User: A glutamate sits among greasy side chains on a helix of this target, DNA-binding protein inhibitor Id-2-like protein. How does a nanobody fit against it?

Target: MSHPDIDQLEVLLLFGNDSLRQGIKIHHDARPGLITAARKLHQAGLITAEDGGYLTDLGFEAAEHLSHIQGIIAAPN

Starting nanobody: QVQLQESGGGLVQAGGSLRLSCAASGSLSGNYRLTWYRQAPGKQREWVATMDSYGGTEYASSVEGRFTLSRDNAKNTVYLQMNSLKPEDTAVYYCNLFVGLRLYWGQGTQVTVSS

Co-folded model of the target and the binder:
Amino acid sequence: MSHPDIDQLEVLLLFGNDSLRQGIKIHHDARPGLITAARKLHQAGLITAEDGGYLTDLGFEAAEHLSHIQGIIAAPN
Amino acid sequence: QVQLQESGGGLVQAGGSLRLSCAASGSLSGNYRLTWYRQAPGKQREWVATMDSYGGTEYASSVEGRFTLSRDNAKNTVYLQMNSLKPEDTAVYYCNLFVGLRLYWGQGTQVTVSS
Repeated sequence: MSHPDIDQLEVLLLFGNDSLRQGIKIHHDARPGLITAARKLHQAGLITAEDGGYLTDLGFEAAEHLSHIQGIIAAPN
Repeated sequence: QVQLQESGGGLVQAGGSLRLSCAASGSLSGNYRLTWYRQAPGKQREWVATMDSYGGTEYASSVEGRFTLSRDNAKNTVYLQMNSLKPEDTAVYYCNLFVGLRLYWGQGTQVTVSS
């Protein structure tokens, strides 16, 4: 099944992992779920362009919160 | 923490084939997505193909019909069979695992396709 909320988290994490700050481009040939997710993240003010770019200040805050949640709910083994 | 190790890259003539492997250090259980990305020098990282924990697959249009994902659950390994290779497939191929709201990256394996 498609999981649009999970796709948005995946994209947000991809931007959060961009340690060289080179930016990320979601090309028109990307996985369809990622294209939709990037558009939604841009509409929410989390990334600088509809097809990628960089995290905004709000985007960085969201990625930081996600990292803290990961620490709290570490996956069961 | 999961560690990923890519292998199977190399130099091959156009029209040839290679099989890349991405081996995970731990069990690939639960909901996960394993994605191959590639990056040519001076270019941004590009999506190639994704397999989910249910065996679903998706491919970039540039590789569909030529590249095939498969997996060996006993070895916690996902394979990318690359057939009919073209010079434009030349890149470093990276394995990415999305599981438990975390992303893990391998170090990459070089694929070079000569004309």

Expert: Numbering each chain sequentially, that is target Glu10, flanked by Ile6, Leu13 and Leu14. Nanobody Arg33 pairs with it, while the CDR3 loop covers its neighbours. All structures and outcomes here are computed, with each effect coming from a comparison of predicted interfaces.

User: The first candidate has R33K, F98Y and R102I. Arg33 forms salt bridges with target Asp7 and Glu10, Phe98 lies against Ile6, Glu10 and Leu13, and Arg102 meets Gln70.

Expert: Predicted affinity falls sharply, and no reliable arrangement emerges. Lysine keeps the charge but may not span both acids as arginine does, though any of the three could be responsible.

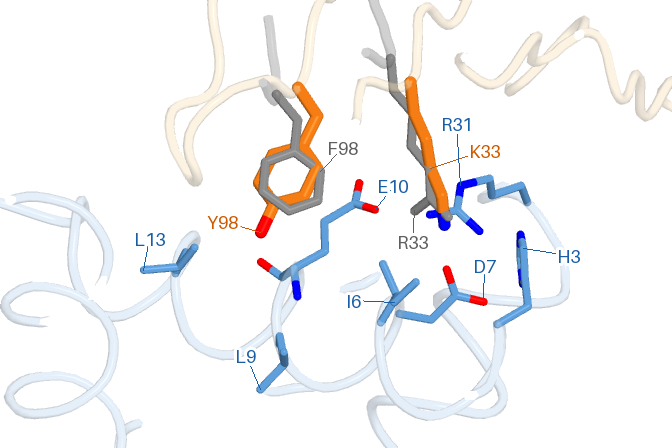
R33K and F98Y near target Asp7, Glu10 and Leu13, with old side chains gray, new ones orange and target residues blue. Dashes in these pictures mark polar contacts in a single prediction; some don't hold up in repeat predictions, and the text doesn't count them.

User: What about F98N, R102L and L103I? Leu103 rests on target Leu13 and Leu14.

Expert: This comes out far behind in the prediction, with its placement uncertain. Small, polar asparagine probably covers the greasy patch poorly.

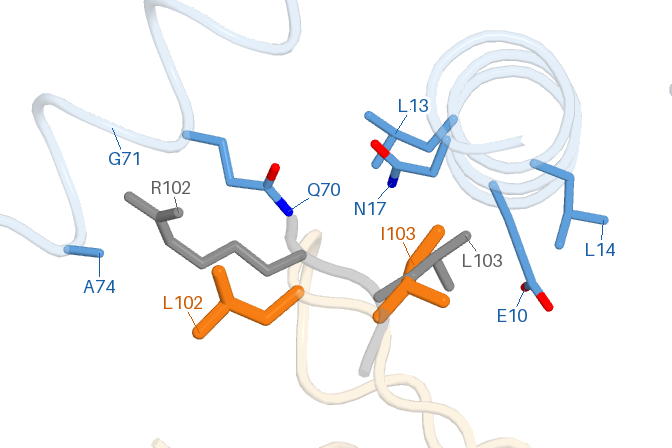
L103I and R102L near target Leu13, Leu14 and Gln70.

User: And T35D with F98I? Thr35 only grazes target Glu10.

Expert: The pair is predicted to be very harmful. No dependable geometry shows why, but aspartate beside that glutamate could be repelled.

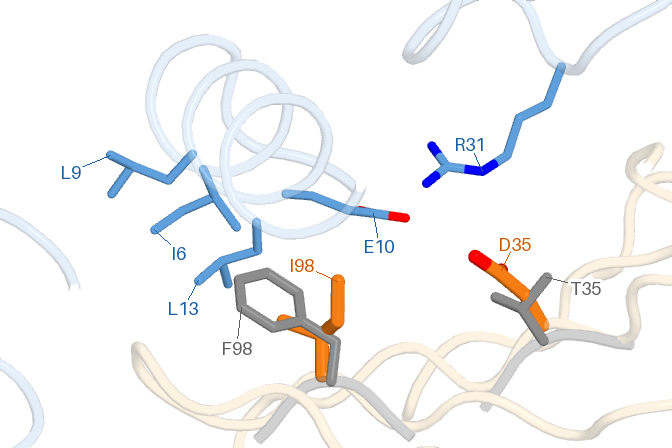
F98I and T35D around target Glu10.

User: Next are E58I, F98R and L101F. Glu58 contacts target Arg31, and Leu101's backbone hydrogen-bonds to Gln70.

Expert: They are predicted to destabilize the complex greatly, leaving the fit unresolved. Possibly it is costly to bury a charge at 98 or remove the acid beside target Arg31.

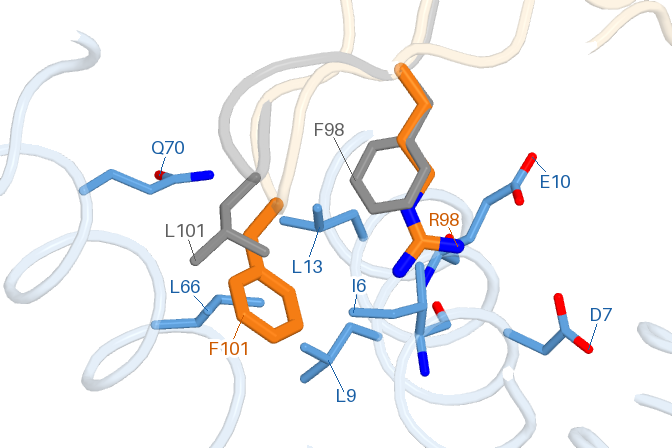
F98R and L101F laid onto the earlier pose, near target Glu10, Leu13 and Gln70.

User: Suppose L101F comes with T35S and F98H, the other two sites bordering target Glu10?

Expert: Predicted affinity falls steeply, without a trustworthy structure. Histidine may be too polar here, or the ring at 101 too bulky.

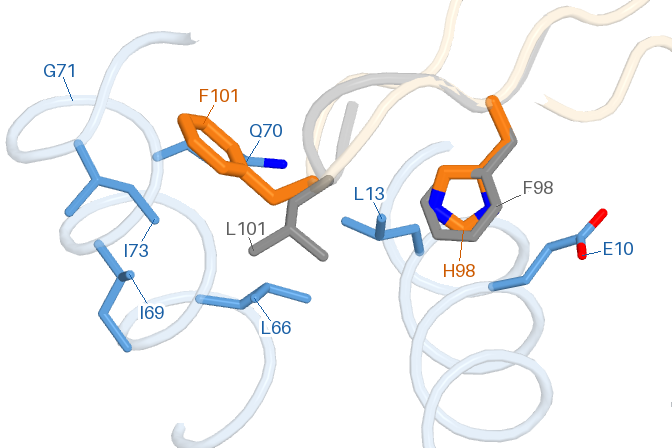
L101F and F98H laid onto the earlier pose, near target Leu13, Leu66 and Gln70.

User: How about D52E and F98L? Asp52 has no lasting contact, while Phe98 spans target Ile6, Glu10 and Leu13.

Expert: This comes out ahead in the prediction and becomes the current lead. Leu98 lightly touches those residues and Leu9, and Glu52 just reaches target His3. Nanobody Tyr54 gains a hydrogen bond to His3, and Glu58 a salt bridge to Arg31. A smaller hydrophobic side chain may let CDR2 settle closer, but neither replacement is tested alone.

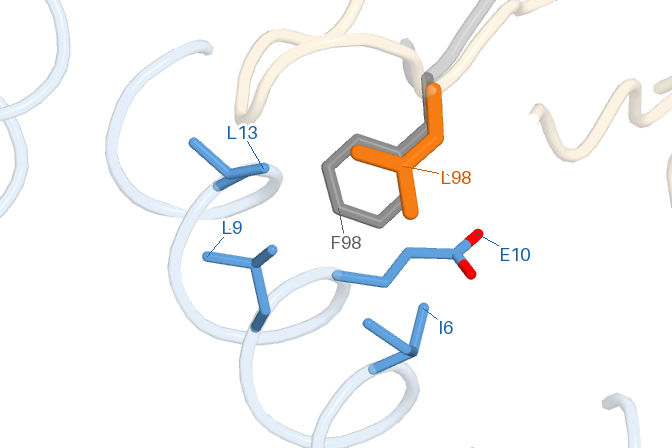
F98L beside target Ile6, Leu9, Glu10 and Leu13.

User: On that lead, try L28I, N31I and Y54D. Leu28 and Asn31 make no steady contact, and Tyr54 has its bond to target His3.

Expert: The set is predicted to be helpful, so all three carry forward. Ile28 stays clear, Ile31 brushes target Ile6, and Asp54 only skims Met1 and His3. Extra hydrophobic cover may help, though contacts this light hardly explain the gain.

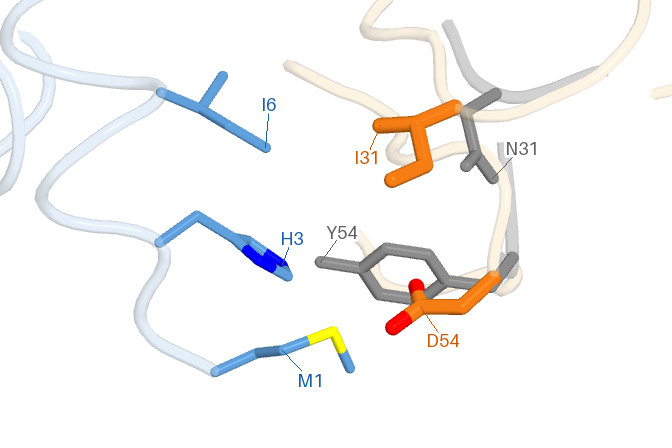
Y54D and N31I near target Met1, His3 and Ile6.

User: Now T50L, G56R and R102S. Thr50 leans on target Arg31, Gly56 grazes Met1, and Arg102 now hydrogen-bonds to Gln70's backbone.

Expert: Predicted affinity drops far below the current lead's, and the docking is uncertain. Serine may be too short for that bond, while arginine could crowd a spot suited to glycine.

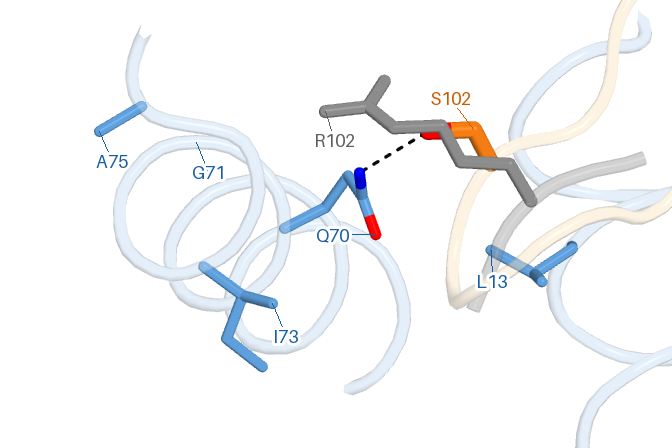
R102S near target Gln70 and Ala75.

User: What of R33Y, D54Y and L98F? Arg33 holds both target acids, Asp54 skims His3, and Leu98 rests on Glu10.

Expert: The prediction puts this far behind, with no credible placement. Two replacements restore earlier residues, so the main suspect is tyrosine at 33, which cannot form salt bridges.

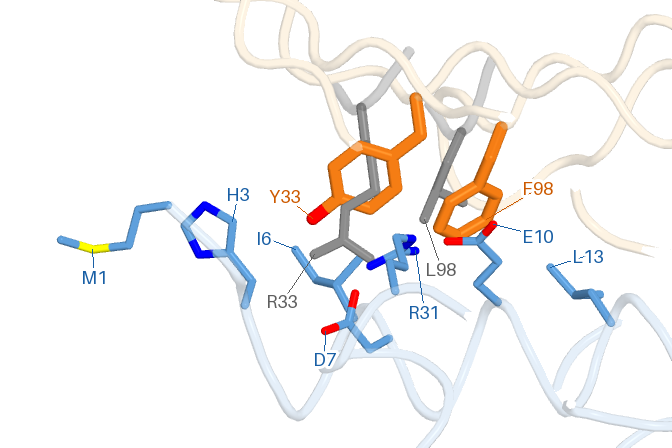
R33Y and L98F near target Asp7, Glu10 and Leu13.

User: Consider S27A, E52L and R102G. Ser27 brushes target Asn77, Glu52 now lies against His3, and Arg102 engages Gln70.

Expert: This is predicted to be harmful. Ala27 loses touch, and Leu52 leaves target His3 to graze Arg31. Gly102 bonds to Gln70 through its backbone and nanobody Tyr104 adds another bond there, but packing against target Glu10, His27 and Pro32 is lost. That suggests a looser fit overall.

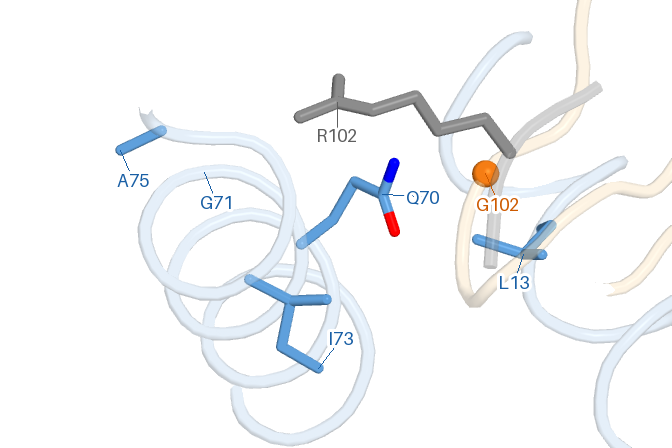
R102G near target Gln70 and Ala75.

User: And T35V, G56R and L101R? Thr35 and Gly56 make glancing contacts, while Leu101 nestles against target Leu9 and Leu66.

Expert: These are predicted to destabilize the complex severely, and no clear arrangement remains. A charge between leucines is a plausible cause, although G56R recurs here too.

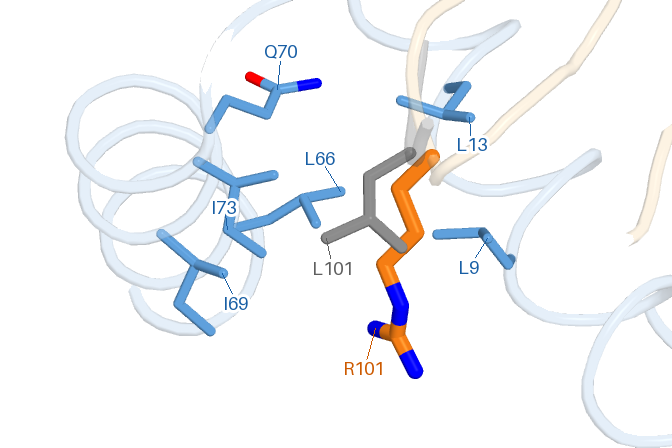
L101R laid onto the earlier pose, near target Leu9, Leu66 and Gln70.

User: Take L98V and L103R. Those leucines cover target Glu10 and the Leu13–Leu14 pair, respectively.

Expert: A large fall in affinity is predicted, with the geometry in doubt. Arginine probably suits that oily surface poorly, and valine may lack reach.

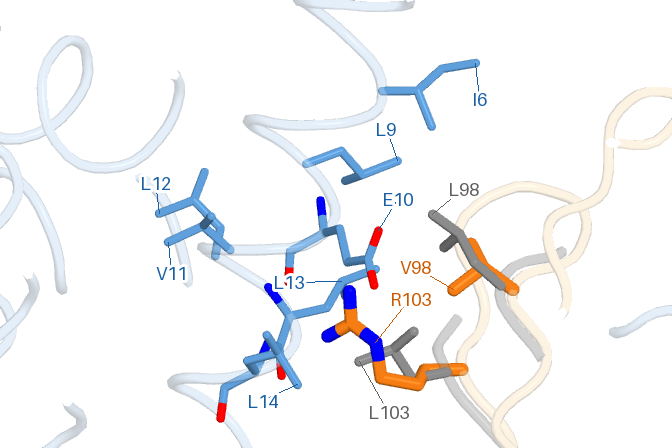
L103R and L98V laid onto the earlier pose, near target Glu10, Leu13 and Leu14.

User: What about S27N, L98F and G100R? Ser27 grazes target Asn77, Leu98 meets Glu10, and Gly100 grazes Pro76.

Expert: The candidate comes out behind in the prediction. Asn27 makes no steady contact, and Arg100 only brushes target Ile73 and Ala74. Phe98 regains Ile6 and Leu13, but nanobody Arg33 shifts from Ile6 toward the like-charged Arg31, and Leu101 leaves Leu9. The ring may be displacing its neighbours.

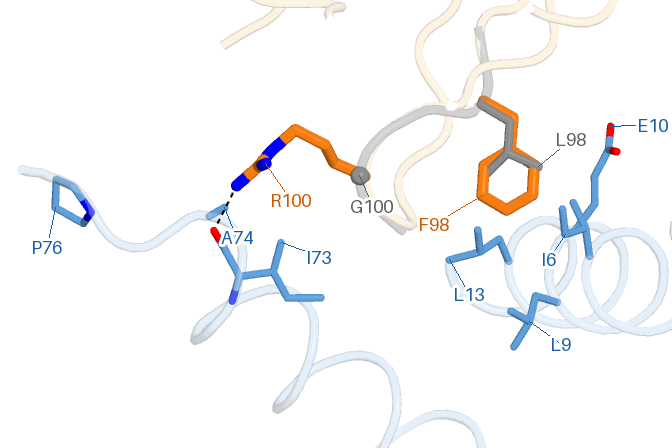
L98F and G100R near target Glu10, Leu13 and Ile73.

User: Then I31L, R33K and L98T? The old residues meet target Ile6, the two acids and Glu10, respectively.

Expert: They are predicted to be strongly harmful, yielding no dependable structure. Lysine again may substitute poorly for arginine, but small, polar threonine is also suspect.

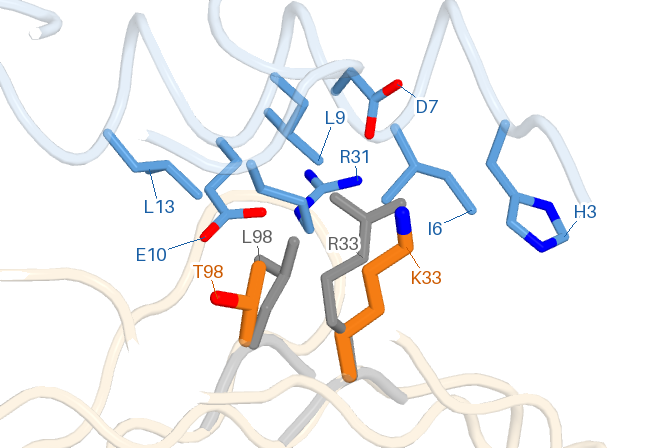
R33K and L98T laid onto the earlier pose, near target Asp7 and Glu10.

User: How do G26A, L98Y and L103K fare? Gly26 has no regular partner, and the leucines line the target's Glu10 helix.

Expert: Predicted affinity falls heavily, and the placement is unreliable. Both leucine replacements bring polar groups to a largely greasy surface, which may be the cost.

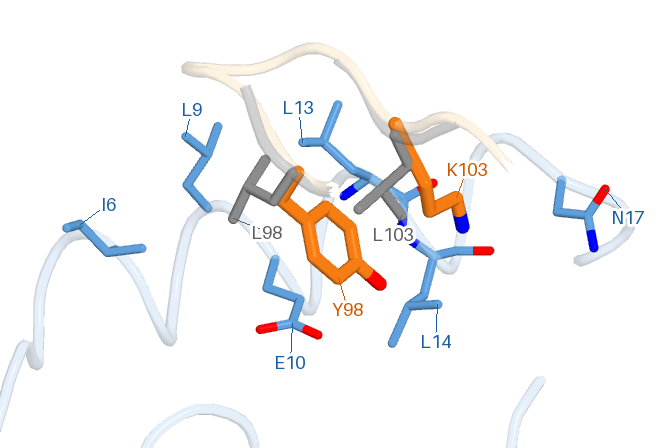
L98Y and L103K laid onto the earlier pose, near target Glu10, Leu13 and Leu14.

User: And G26T with E52T, changing that free glycine and the glutamate against target His3?

Expert: The prediction places this behind the current lead. Thr26 hydrogen-bonds to target Asn77's backbone and Leu103 reaches Asn17, but Thr52 loses contact and nanobody Gln44 drops a bond to His27. A new bond at the flexible-looking tail apparently cannot offset those losses.

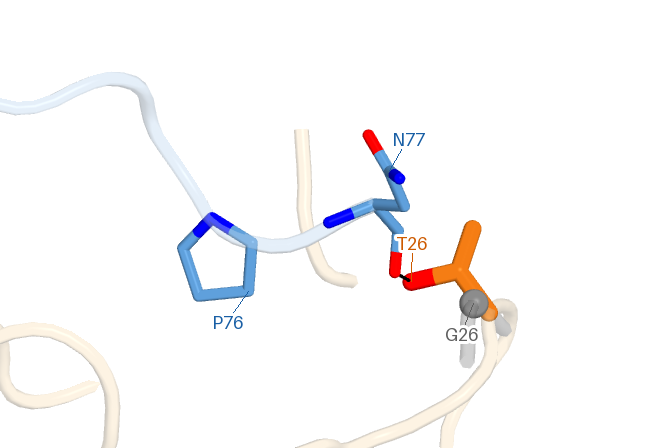
G26T beside target Pro76 and Asn77.

User: What about I31W, V99W and G100L? Ile31 brushes target Ile6, Val99 sits against Pro76, and Gly100 grazes it.

Expert: Predicted affinity rises, and all three are kept. Trp31 presses on target Ile6, which Arg33 vacates, while Trp99 and Leu100 both lie against Pro76. Nanobody Glu52 trades packing on His3 for a hydrogen bond, and Arg102 reaches Ala75. Larger hydrophobic side chains probably bury more surface, though their separate shares are unknown.

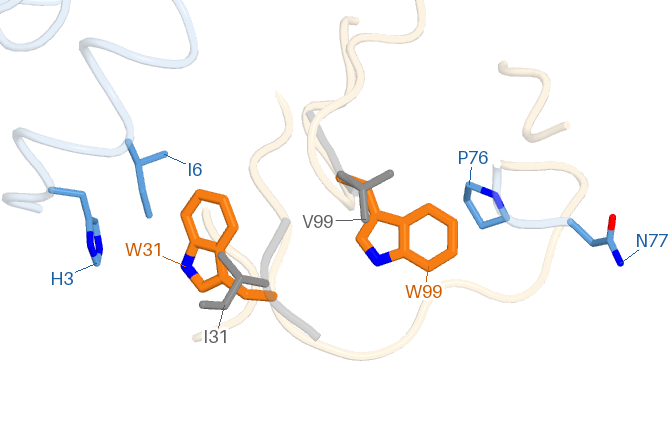
I31W and V99W near target Ile6 and Pro76.

User: Which design is best overall?

Expert: That last candidate, carrying L28I, N31W, D52E, Y54D, F98L, V99W and G100L. It comes out far ahead of the start in the prediction, with a moderately confident interface.

Final nanobody: QVQLQESGGGLVQAGGSLRLSCAASGSISGWYRLTWYRQAPGKQREWVATMESDGGTEYASSVEGRFTLSRDNAKNTVYLQMNSLKPEDTAVYYCNLLWLLRLYWGQGTQVTVSS

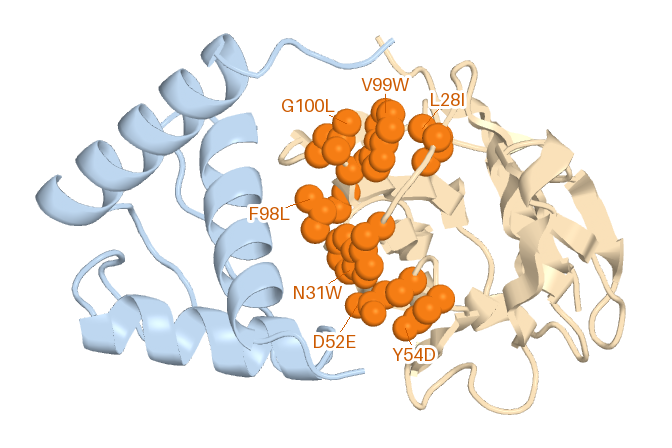
The whole final complex, with the target pale blue, the nanobody pale orange and side chains that differ from the start as orange spheres.

User: So what does this target want from a binder?

Expert: The predictions favor arginine at nanobody position 33, facing target Asp7 and Glu10, and leucines at 98, 101 and 103 along the helix bearing Leu9, Glu10, Leu13 and Leu14. Around that core, they favor large hydrophobic side chains at 31 for target Ile6 and at 99 and 100 for Pro76, glutamate at 52 for His3, and arginine at 102 for Gln70. Nanobody Trp47, Thr50 and Glu58 stay against target Arg31.

They disfavor losing Arg33, shortening Glu52, putting arginine at 56, and placing charged, polar or aromatic side chains at the core leucines. Since replacements always come in groups, each single preference remains an inference.